# Antibody Fv substitutions at a loop and helix site on protein S100

A cysteine, set in a loop rich in aspartate and asparagine, lay at the centre of the site on amniote protein S100 that this antibody Fv was modelled against. Neighbouring helices surrounded the loop with lysines and acidic side chains. All structures and binding outcomes were estimated by computation, and none was measured.

Target sequence: MSHPTETERCIESLIAVFQRYAGRNRKNNTLSKTEFLAFMNTELAAFTKNQKDPGVLDRMMKKLDLNCDGQLDFQEFLNLIGGLAVACHESFLSAPQKHI

Starting design: VH: QVQLQQSDAELVKPGASVKISCKASGYTFTNYATHWAKQKPEQGLEWIGYIWVGRGTIKYNEKFKGKATLTADKSSSTAYMQLNSLTSEDSAVYFCKRPAGNHWGQGTTLTVSS VL: DIQMTQSPASLSVSVGETVTITCRASENIGEGLAWYQQKQGKSPQLLVYAADLLEDGVPSRFSGSGSGTQYSLKINSLQSEDFGSYYCQHSYQGTRTFGGGTRLEIK

Predicted starting complex, target first:
Amino acid sequence: MSHPTETERCIESLIAVFQRYAGRNRKNNTLSKTEFLAFMNTELAAFTKNQKDPGVLDRMMKKLDLNCDGQLDFQEFLNLIGGLAVACHESFLSAPQKHI
Amino acid sequence: QVQLQQSDAELVKPGASVKISCKASGYTFTNYATHWAKQKPEQGLEWIGYIWVGRGTIKYNEKFKGKATLTADKSSSTAYMQLNSLTSEDSAVYFCKRPAGNHWGQGTTLTVSS
Amino acid sequence: DIQMTQSPASLSVSVGETVTITCRASENIGEGLAWYQQKQGKSPQLLVYAADLLEDGVPSRFSGSGSGTQYSLKINSLQSEDFGSYYCQHSYQGTRTFGGGTRLEIK
Repeated sequence: MSHPTETERCIESLIAVFQRYAGRNRKNNTLSKTEFLAFMNTELAAFTKNQKDPGVLDRMMKKLDLNCDGQLDFQEFLNLIGGLAVACHESFLSAPQKHI
Repeated sequence: QVQLQQSDAELVKPGASVKISCKASGYTFTNYATHWAKQKPEQGLEWIGYIWVGRGTIKYNEKFKGKATLTADKSSSTAYMQLNSLTSEDSAVYFCKRPAGNHWGQGTTLTVSS
Repeated sequence: DIQMTQSPASLSVSVGETVTITCRASENIGEGLAWYQQKQGKSPQLLVYAADLLEDGVPSRFSGSGSGTQYSLKINSLQSEDFGSYYCQHSYQGTRTFGGGTRLEIK
């Protein structure tokens, strides 16, 4: 039996985090708006705190929820993670920023 | 500009079938589901179902299974709803809708009359 | 399936009053609830998404609230243009059900 690769472990960790917040007192595997806010304020607290606009999380929810059902499924959750990962990667490629 | 253009009103006899179209423009059709709803005169709204080509999913309200069939043509960005075995109870305005925002078709009036 | 009980079925109220419309779901729908306004002869228009998120362009006198099984739409300082029909819709577990609707008539 092969051991999970590093990428497989990352995928497993994303699934585990999603499942920790999604739908525990309901019969589905989606994040309600309340659960999404809890995830953002706990797992992405540094990012969330740097966003001084109280409406930013509401706008993120609207953009991520492509079926407009007030919930995020795992694919929509991964779209969030992917967007953040791209932003972080772009920051690494552009750091240090030059203001000349 | 997001637009959903539905086919024209239909007058049909009981027992016939009809196919209503909803042509999407101004967005990537496969990125969103297309929903359908029914509204009888002086009555409320009923959700029929959706088709989401980009995810390969179709979902129906149980009430409309067997009555409605949802299809789509990706190349023309058009969703279709076929209604079978028509009766006077099927006379209504039918709407298509894209989720995420206020994007409705203009409605298609179906009149089933003997 | 999840049943939605919307109340009242109709209201007759004066301009300037505050109106509250309620929807009860038969089970927890996790804020998967929207509110629509429909004027006669028009398509429905989204007012509130995810229980309490106002759609762009909707006047701030509209507000949604609720969680679990109980949800409300509130209209403060009712205006004459607010008459029409109002519907809640759950969107939980990939299905949708509209409430029975509320006809709002202005005296």

Binder residues are marked HC (heavy chain) or LC (light chain), and unmarked residues belong to the target. Numbering runs sequentially along each chain and follows no antibody scheme. Each variant was built on and compared with the template, the best design at that point.

## The two flanks of the central loop

Following substitution of E to L at LC position 31, the target was predicted to be bound less well than by the template. In CDR-L1, LC E31 had formed hydrogen bonds with the side chain and backbone of T34. The variant could not be placed reliably on the target, plausibly because leucine offered nothing to these polar groups.

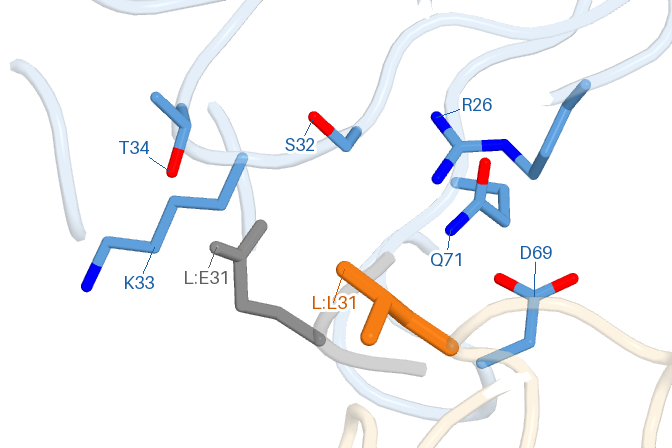
E to L at LC position 31 near K33 and T34, with the old side chain gray, the new one orange and target residues blue. Only one of the repeated predictions is pictured each time, with dashes for its possible hydrogen bonds; some don't hold up in repeat predictions, and the text doesn't count them.

Weaker binding was computed for the combination of W to T at HC position 52, L to Q at LC position 54 and E to Y at LC position 55. HC W52 of CDR-H2 had rested against L66 and N67. In CDR-L2, LC L54 had made a backbone hydrogen bond to K62, which LC E55 only grazed. No dependable pose emerged. Threonine would cover far less of the loop than tryptophan, but the three effects could not be separated.

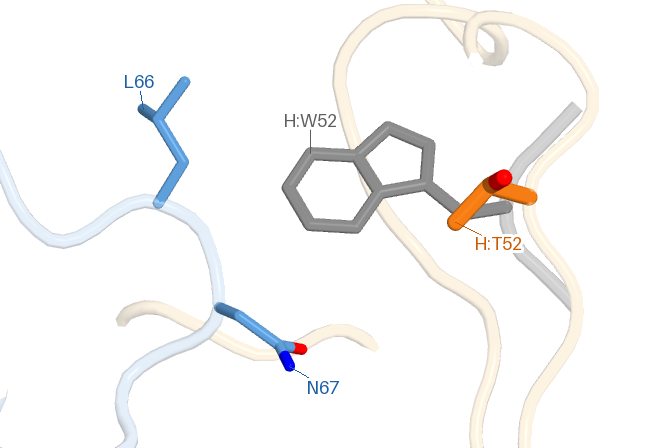
W to T at HC position 52 beside L66 and N67, with the variant laid onto the template's pose.

Once R to P at HC position 55 was in the sequence, predicted affinity was lower. This CDR-H2 arginine had formed salt bridges with D73 and E76 and a hydrogen bond with Q75. Proline has neither charge nor hydrogen-bond donor, which probably explained why the modelled complex became uncertain.

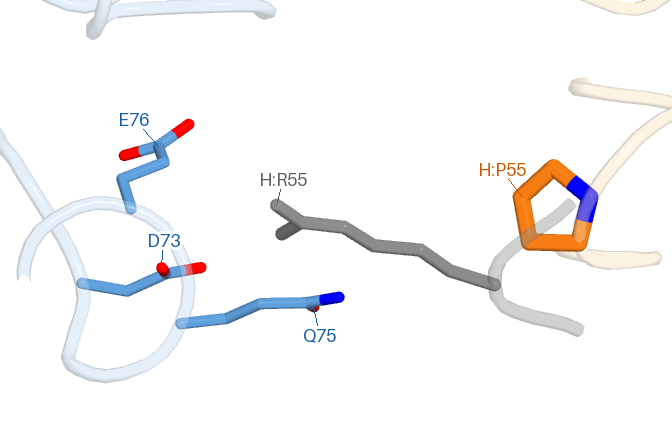
R to P at HC position 55, with D73, Q75 and E76.

Together, W to L at HC position 52, P to L at HC position 99 and L to K at LC position 53 probably left the binder holding the target less tightly. HC W52 and HC P99 (CDR-H3) had both touched N67, while LC L53 (CDR-L2) had lain against K33, D58 and K62. The variant's placement was unresolved. A new lysine between two target lysines may have been repelled, although the HC substitutions could equally have been responsible.

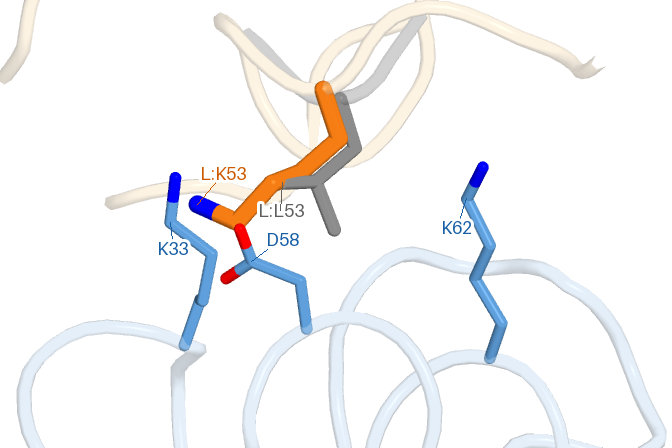
L to K at LC position 53 among K33, D58 and K62, with the variant laid onto the template's pose.

## The K62 helix and the adjoining loop

Predicted engagement of the target by the variant with L to W at LC position 53 intensified. Tryptophan kept leucine's contacts with K33, D58 and K62 and also reached M61. Its broad ring presumably suited the methionine and the hydrocarbon stems of the lysines. Although LC Y49 lost its hold on K62 and D65, including a hydrogen bond to D65, this variant became the template.

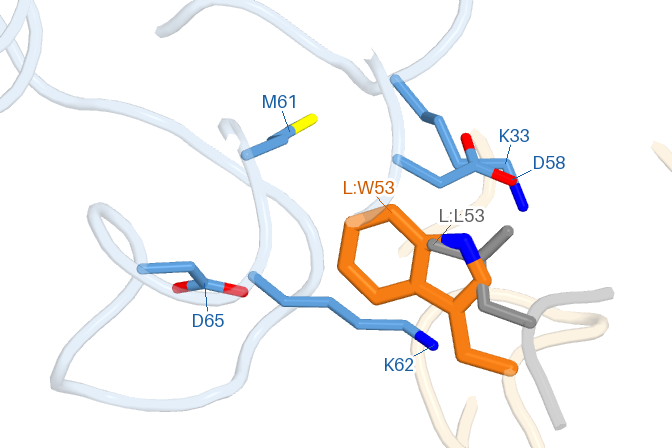
L to W at LC position 53, with K33, D58, M61 and K62.

Following Y to F at LC position 49, the target was expected to be bound less well than by the template. This framework tyrosine had touched C68, and phenylalanine touched both C68 and K62. The hydrogen bond to D65 was already absent, so the contacts did not explain the decline.

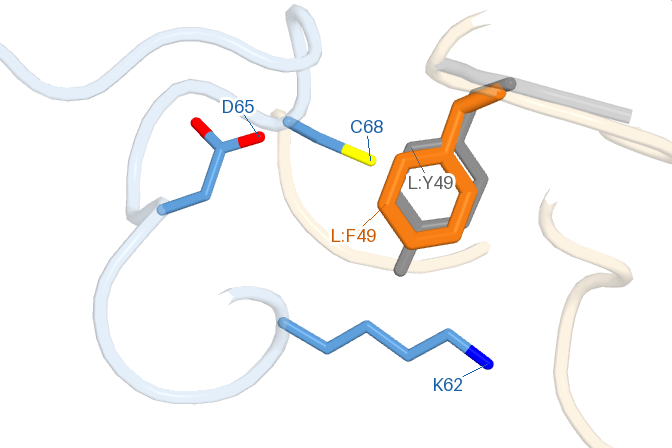
Y to F at LC position 49, near K62, D65 and C68.

For R to G at HC position 55 with G to S at LC position 32, the computed result was much weaker binding. Glycine removed the side chain that had paired with D73 and E76, while serine added bulk where CDR-L1 had skimmed D69 and Q71. No reliable complex was obtained. The result agreed with the proline variant, though the serine may have contributed.

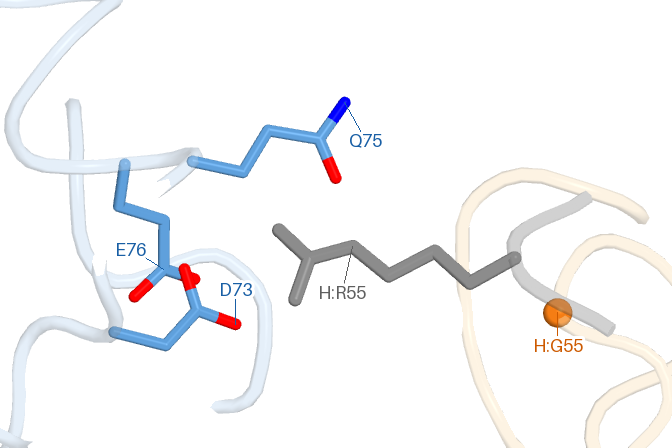
R to G at HC position 55, with D73, Q75 and E76.

Once G to D at HC position 56, W to L at LC position 53 and Q to K at LC position 93 were in place, predicted affinity fell. Neither residue at HC position 56 made a lasting contact. The return to leucine gave up M61 and restored the contacts of LC Y49 with K62 and D65. In CDR-L3, lysine lost the glutamine's hydrogen bond to the K27 backbone and its contact with N28. The decline fitted the earlier preference for tryptophan without isolating it.

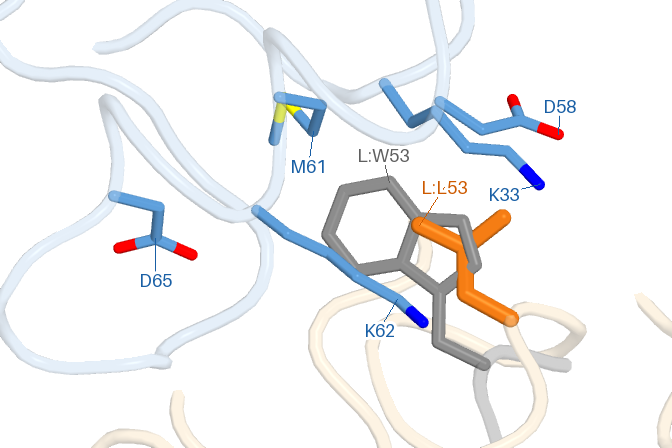
W to L at LC position 53, with K33, D58, M61 and K62.

Probably, P to V at HC position 99 with Y to F at LC position 49 left the binder holding the target about as tightly. Valine reached C68 as well as N67, and phenylalanine touched K62 where tyrosine had touched C68. Meanwhile, HC H35 and HC W52 lost their contacts with N67, and HC R55 lost its salt bridge to D73. Gains and losses may have cancelled, and the template was retained.

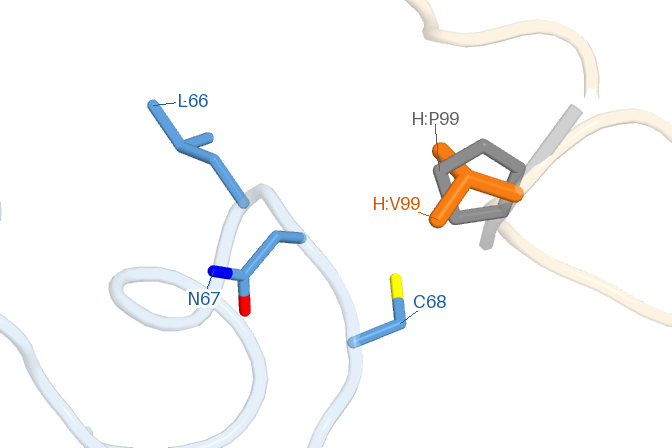
P to V at HC position 99, beside L66, N67 and C68.

## The central loop and its surroundings

With A to R at HC position 100, Y to F at LC position 49 and Q to G at LC position 93, modelled engagement of the target intensified. In CDR-H3, alanine had only brushed L66 and C68. Arginine lay against both and hydrogen-bonded to the K62 backbone, despite approaching that lysine's positive charge. LC F49 touched K62, D65 and C68, whereas LC G93 gave up the hydrogen bond to K27.

Elsewhere, HC Y32 gained contact with L66, LC L46 with C68 and LC L54 with the K62 backbone, while LC N28, LC E31 and LC W53 lost links to R26, T34 and D58, respectively. The arginine was a plausible source of the gain but was not introduced alone. All three substitutions were carried forward.

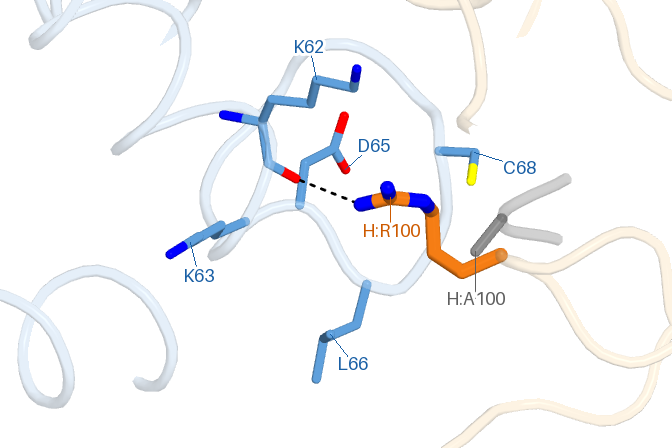
A to R at HC position 100, with K62, D65, L66 and C68.

Following W to F at HC position 52, the target was predicted to be bound far less well than by the template. Tryptophan had covered L66 and N67, and the variant had no trustworthy pose. Aromatic character alone seemed insufficient, suggesting a need for the larger indole ring, consistent with the threonine and leucine variants.

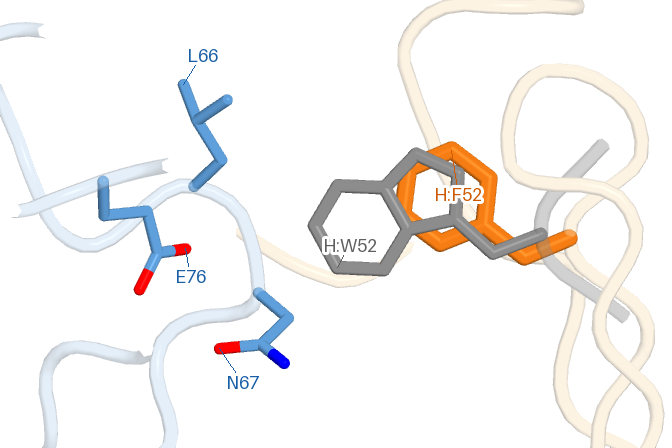
W to F at HC position 52, with L66, N67 and E76.

The calculation for A to L at LC position 50 with R to L at LC position 96 gave much weaker binding. LC A50 of CDR-L2 had made a backbone hydrogen bond to K33. LC R96 of CDR-L3 had bonded to the N67 backbone and formed a salt bridge with D69. The variant could not be positioned with confidence, perhaps through crowding near K33, loss of the charge pair, or both.

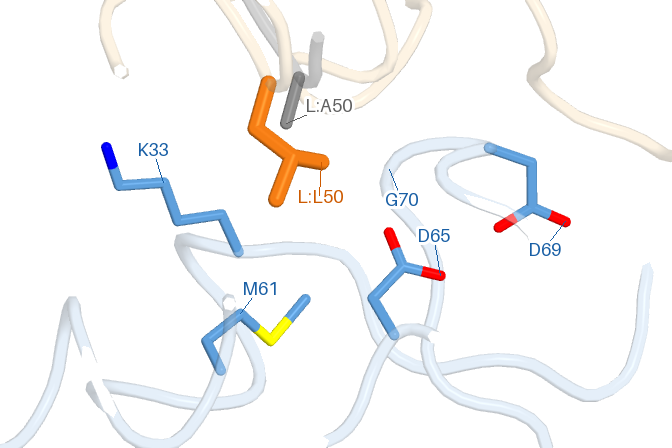
A to L at LC position 50, near K33, M61, D65 and G70.

Once R to Y at HC position 55, A to K at LC position 50 and G to V at LC position 94 were introduced, predicted affinity was far lower. Tyrosine could not replace the salt bridges to D73 and E76, lysine put a positive charge near K33, and valine enlarged a CDR-L3 residue that had just skirted N28. The binding geometry was undetermined, and no single cause could be assigned.

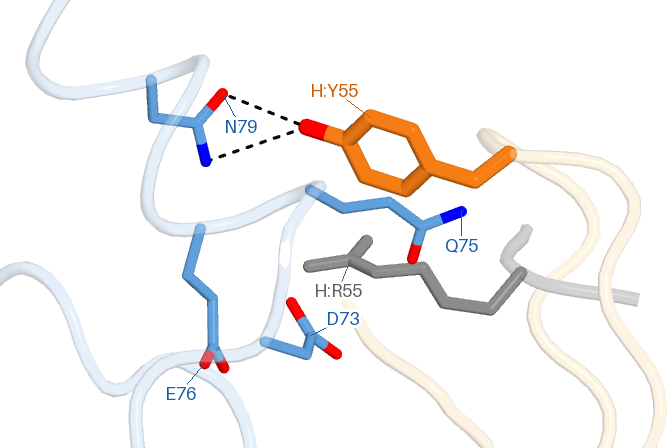
R to Y at HC position 55, with D73, Q75, E76 and N79.

In all likelihood, R to Y at HC position 100 left the binder holding the target far less tightly. Arginine had stretched along L66 and C68 to the K62 backbone. The variant gave no credible pose, possibly because a rigid ring could not follow that path.

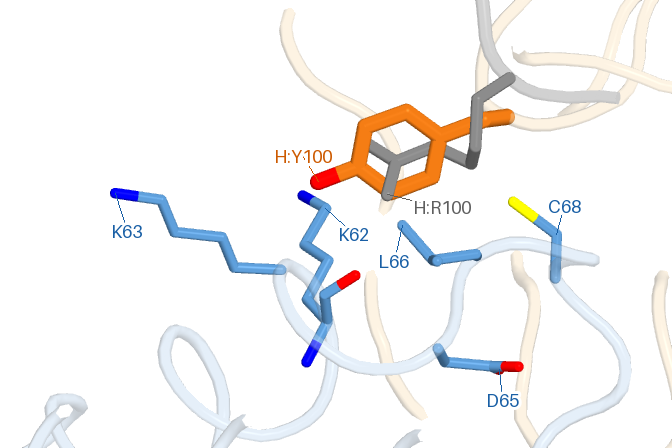
R to Y at HC position 100, with K62, D65, L66 and C68.

Predicted engagement by the variant with R to M at HC position 100 waned sharply, again without a dependable pose. Methionine is flexible and could in principle lie along L66 and C68, but it cannot donate a hydrogen bond to the K62 backbone. With the tyrosine result, this suggested that the template relied on both arginine's reach and its polar tip.

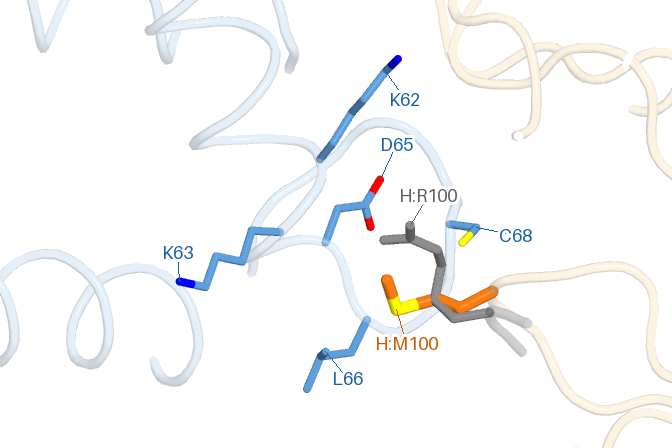
R to M at HC position 100, with K62, D65, L66 and C68.

## The edge around S32

Following P to G at HC position 99 and Y to W at LC position 92, the target was predicted to be bound better than by the template. In CDR-L3, tyrosine had scarcely reached N25, whereas tryptophan lay against N25, S32 and Q71. Glycine gave up proline's close contact with N67 and only skimmed the loop. HC R100 gained a hydrogen bond to the D65 backbone and no longer crowded the charge of K62, and LC E31 gained contact with K33. LC L46 lost C68, and LC F49 lost D65. A more flexible CDR-H3, the larger ring or both may have helped, and both substitutions entered the template.

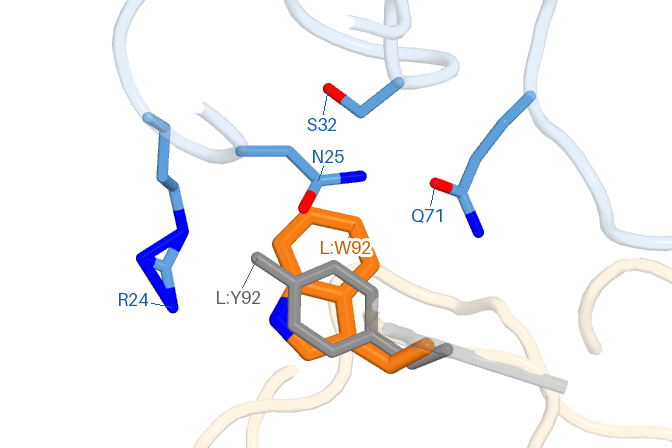
Y to W at LC position 92, with N25, S32 and Q71.

Essentially unaltered binding was computed for N to Y at LC position 28. The CDR-L1 asparagine had no stable contact in this template, and tyrosine merely grazed S32. The position was probably too peripheral to matter much, and the substitution was not kept.

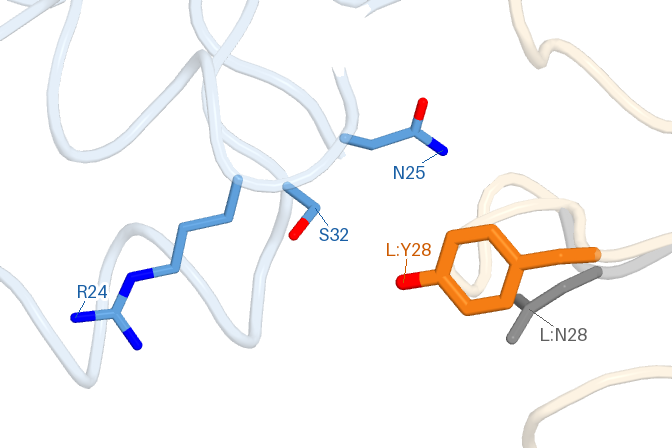
N to Y at LC position 28, near R24, N25 and S32.

Once G to D at LC position 30 was in the sequence, predicted affinity was higher. Glycine in this part of CDR-L1 had made only slight contact with S32, whereas aspartate hydrogen-bonded to S32 and T34. LC W53 also regained D58. A short carboxylate appeared well matched to the two hydroxyl-bearing residues, and the substitution was kept.

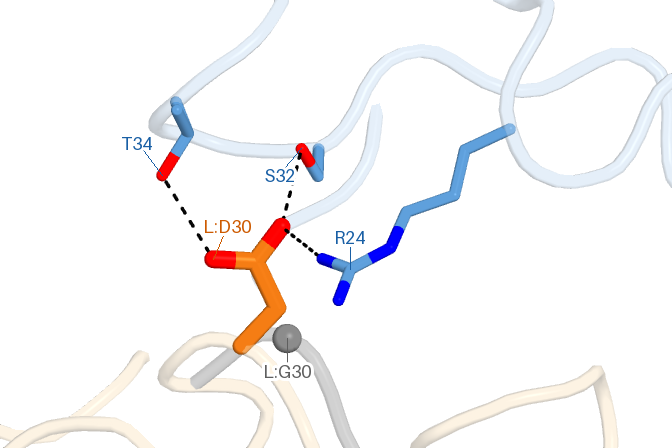
G to D at LC position 30, with R24, S32 and T34.

## The assembled interface

This last variant was the best overall, with a confidently modelled interface and far better predicted binding than the starting design. It carried HC G99 and R100 together with LC D30, F49, W53, W92 and G93.

Final design: VH: QVQLQQSDAELVKPGASVKISCKASGYTFTNYATHWAKQKPEQGLEWIGYIWVGRGTIKYNEKFKGKATLTADKSSSTAYMQLNSLTSEDSAVYFCKRGRGNHWGQGTTLTVSS VL: DIQMTQSPASLSVSVGETVTITCRASENIDEGLAWYQQKQGKSPQLLVFAADWLEDGVPSRFSGSGSGTQYSLKINSLQSEDFGSYYCQHSWGGTRTFGGGTRLEIK

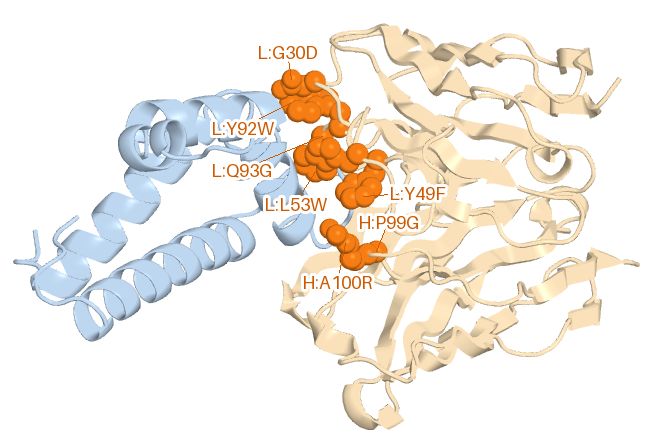
The final complex, with the target pale blue, the binder pale orange and side chains that differ from the start as orange spheres.

On the HC side, the predictions favored arginine at position 55 against D73, Q75 and E76, and tryptophan at position 52 over L66 and N67. They also favored arginine at HC position 100, which lay along L66 and C68 and bonded to the K62 and D65 backbones. HC H35 and LC R96 supplied hydrogen bonds to N67, though neither was tested alone.

On the LC side, the predictions favored tryptophan at position 53 across K33, D58, M61 and K62, and acidic residues at positions 30 and 31 facing S32, K33 and T34. LC D52 and LC D56 added untested salt bridges to K33 and K62. Support for LC W92, LC G93 and HC G99 came only from combinations, and LC F49 was unfavorable when introduced alone.

The models argued against uncharged replacements at HC position 55, smaller side chains at HC position 52, tyrosine or methionine at HC position 100, and leucine at LC position 31. Less certainly, they disfavored bulk at LC position 50 and added positive charge near K33 and K62.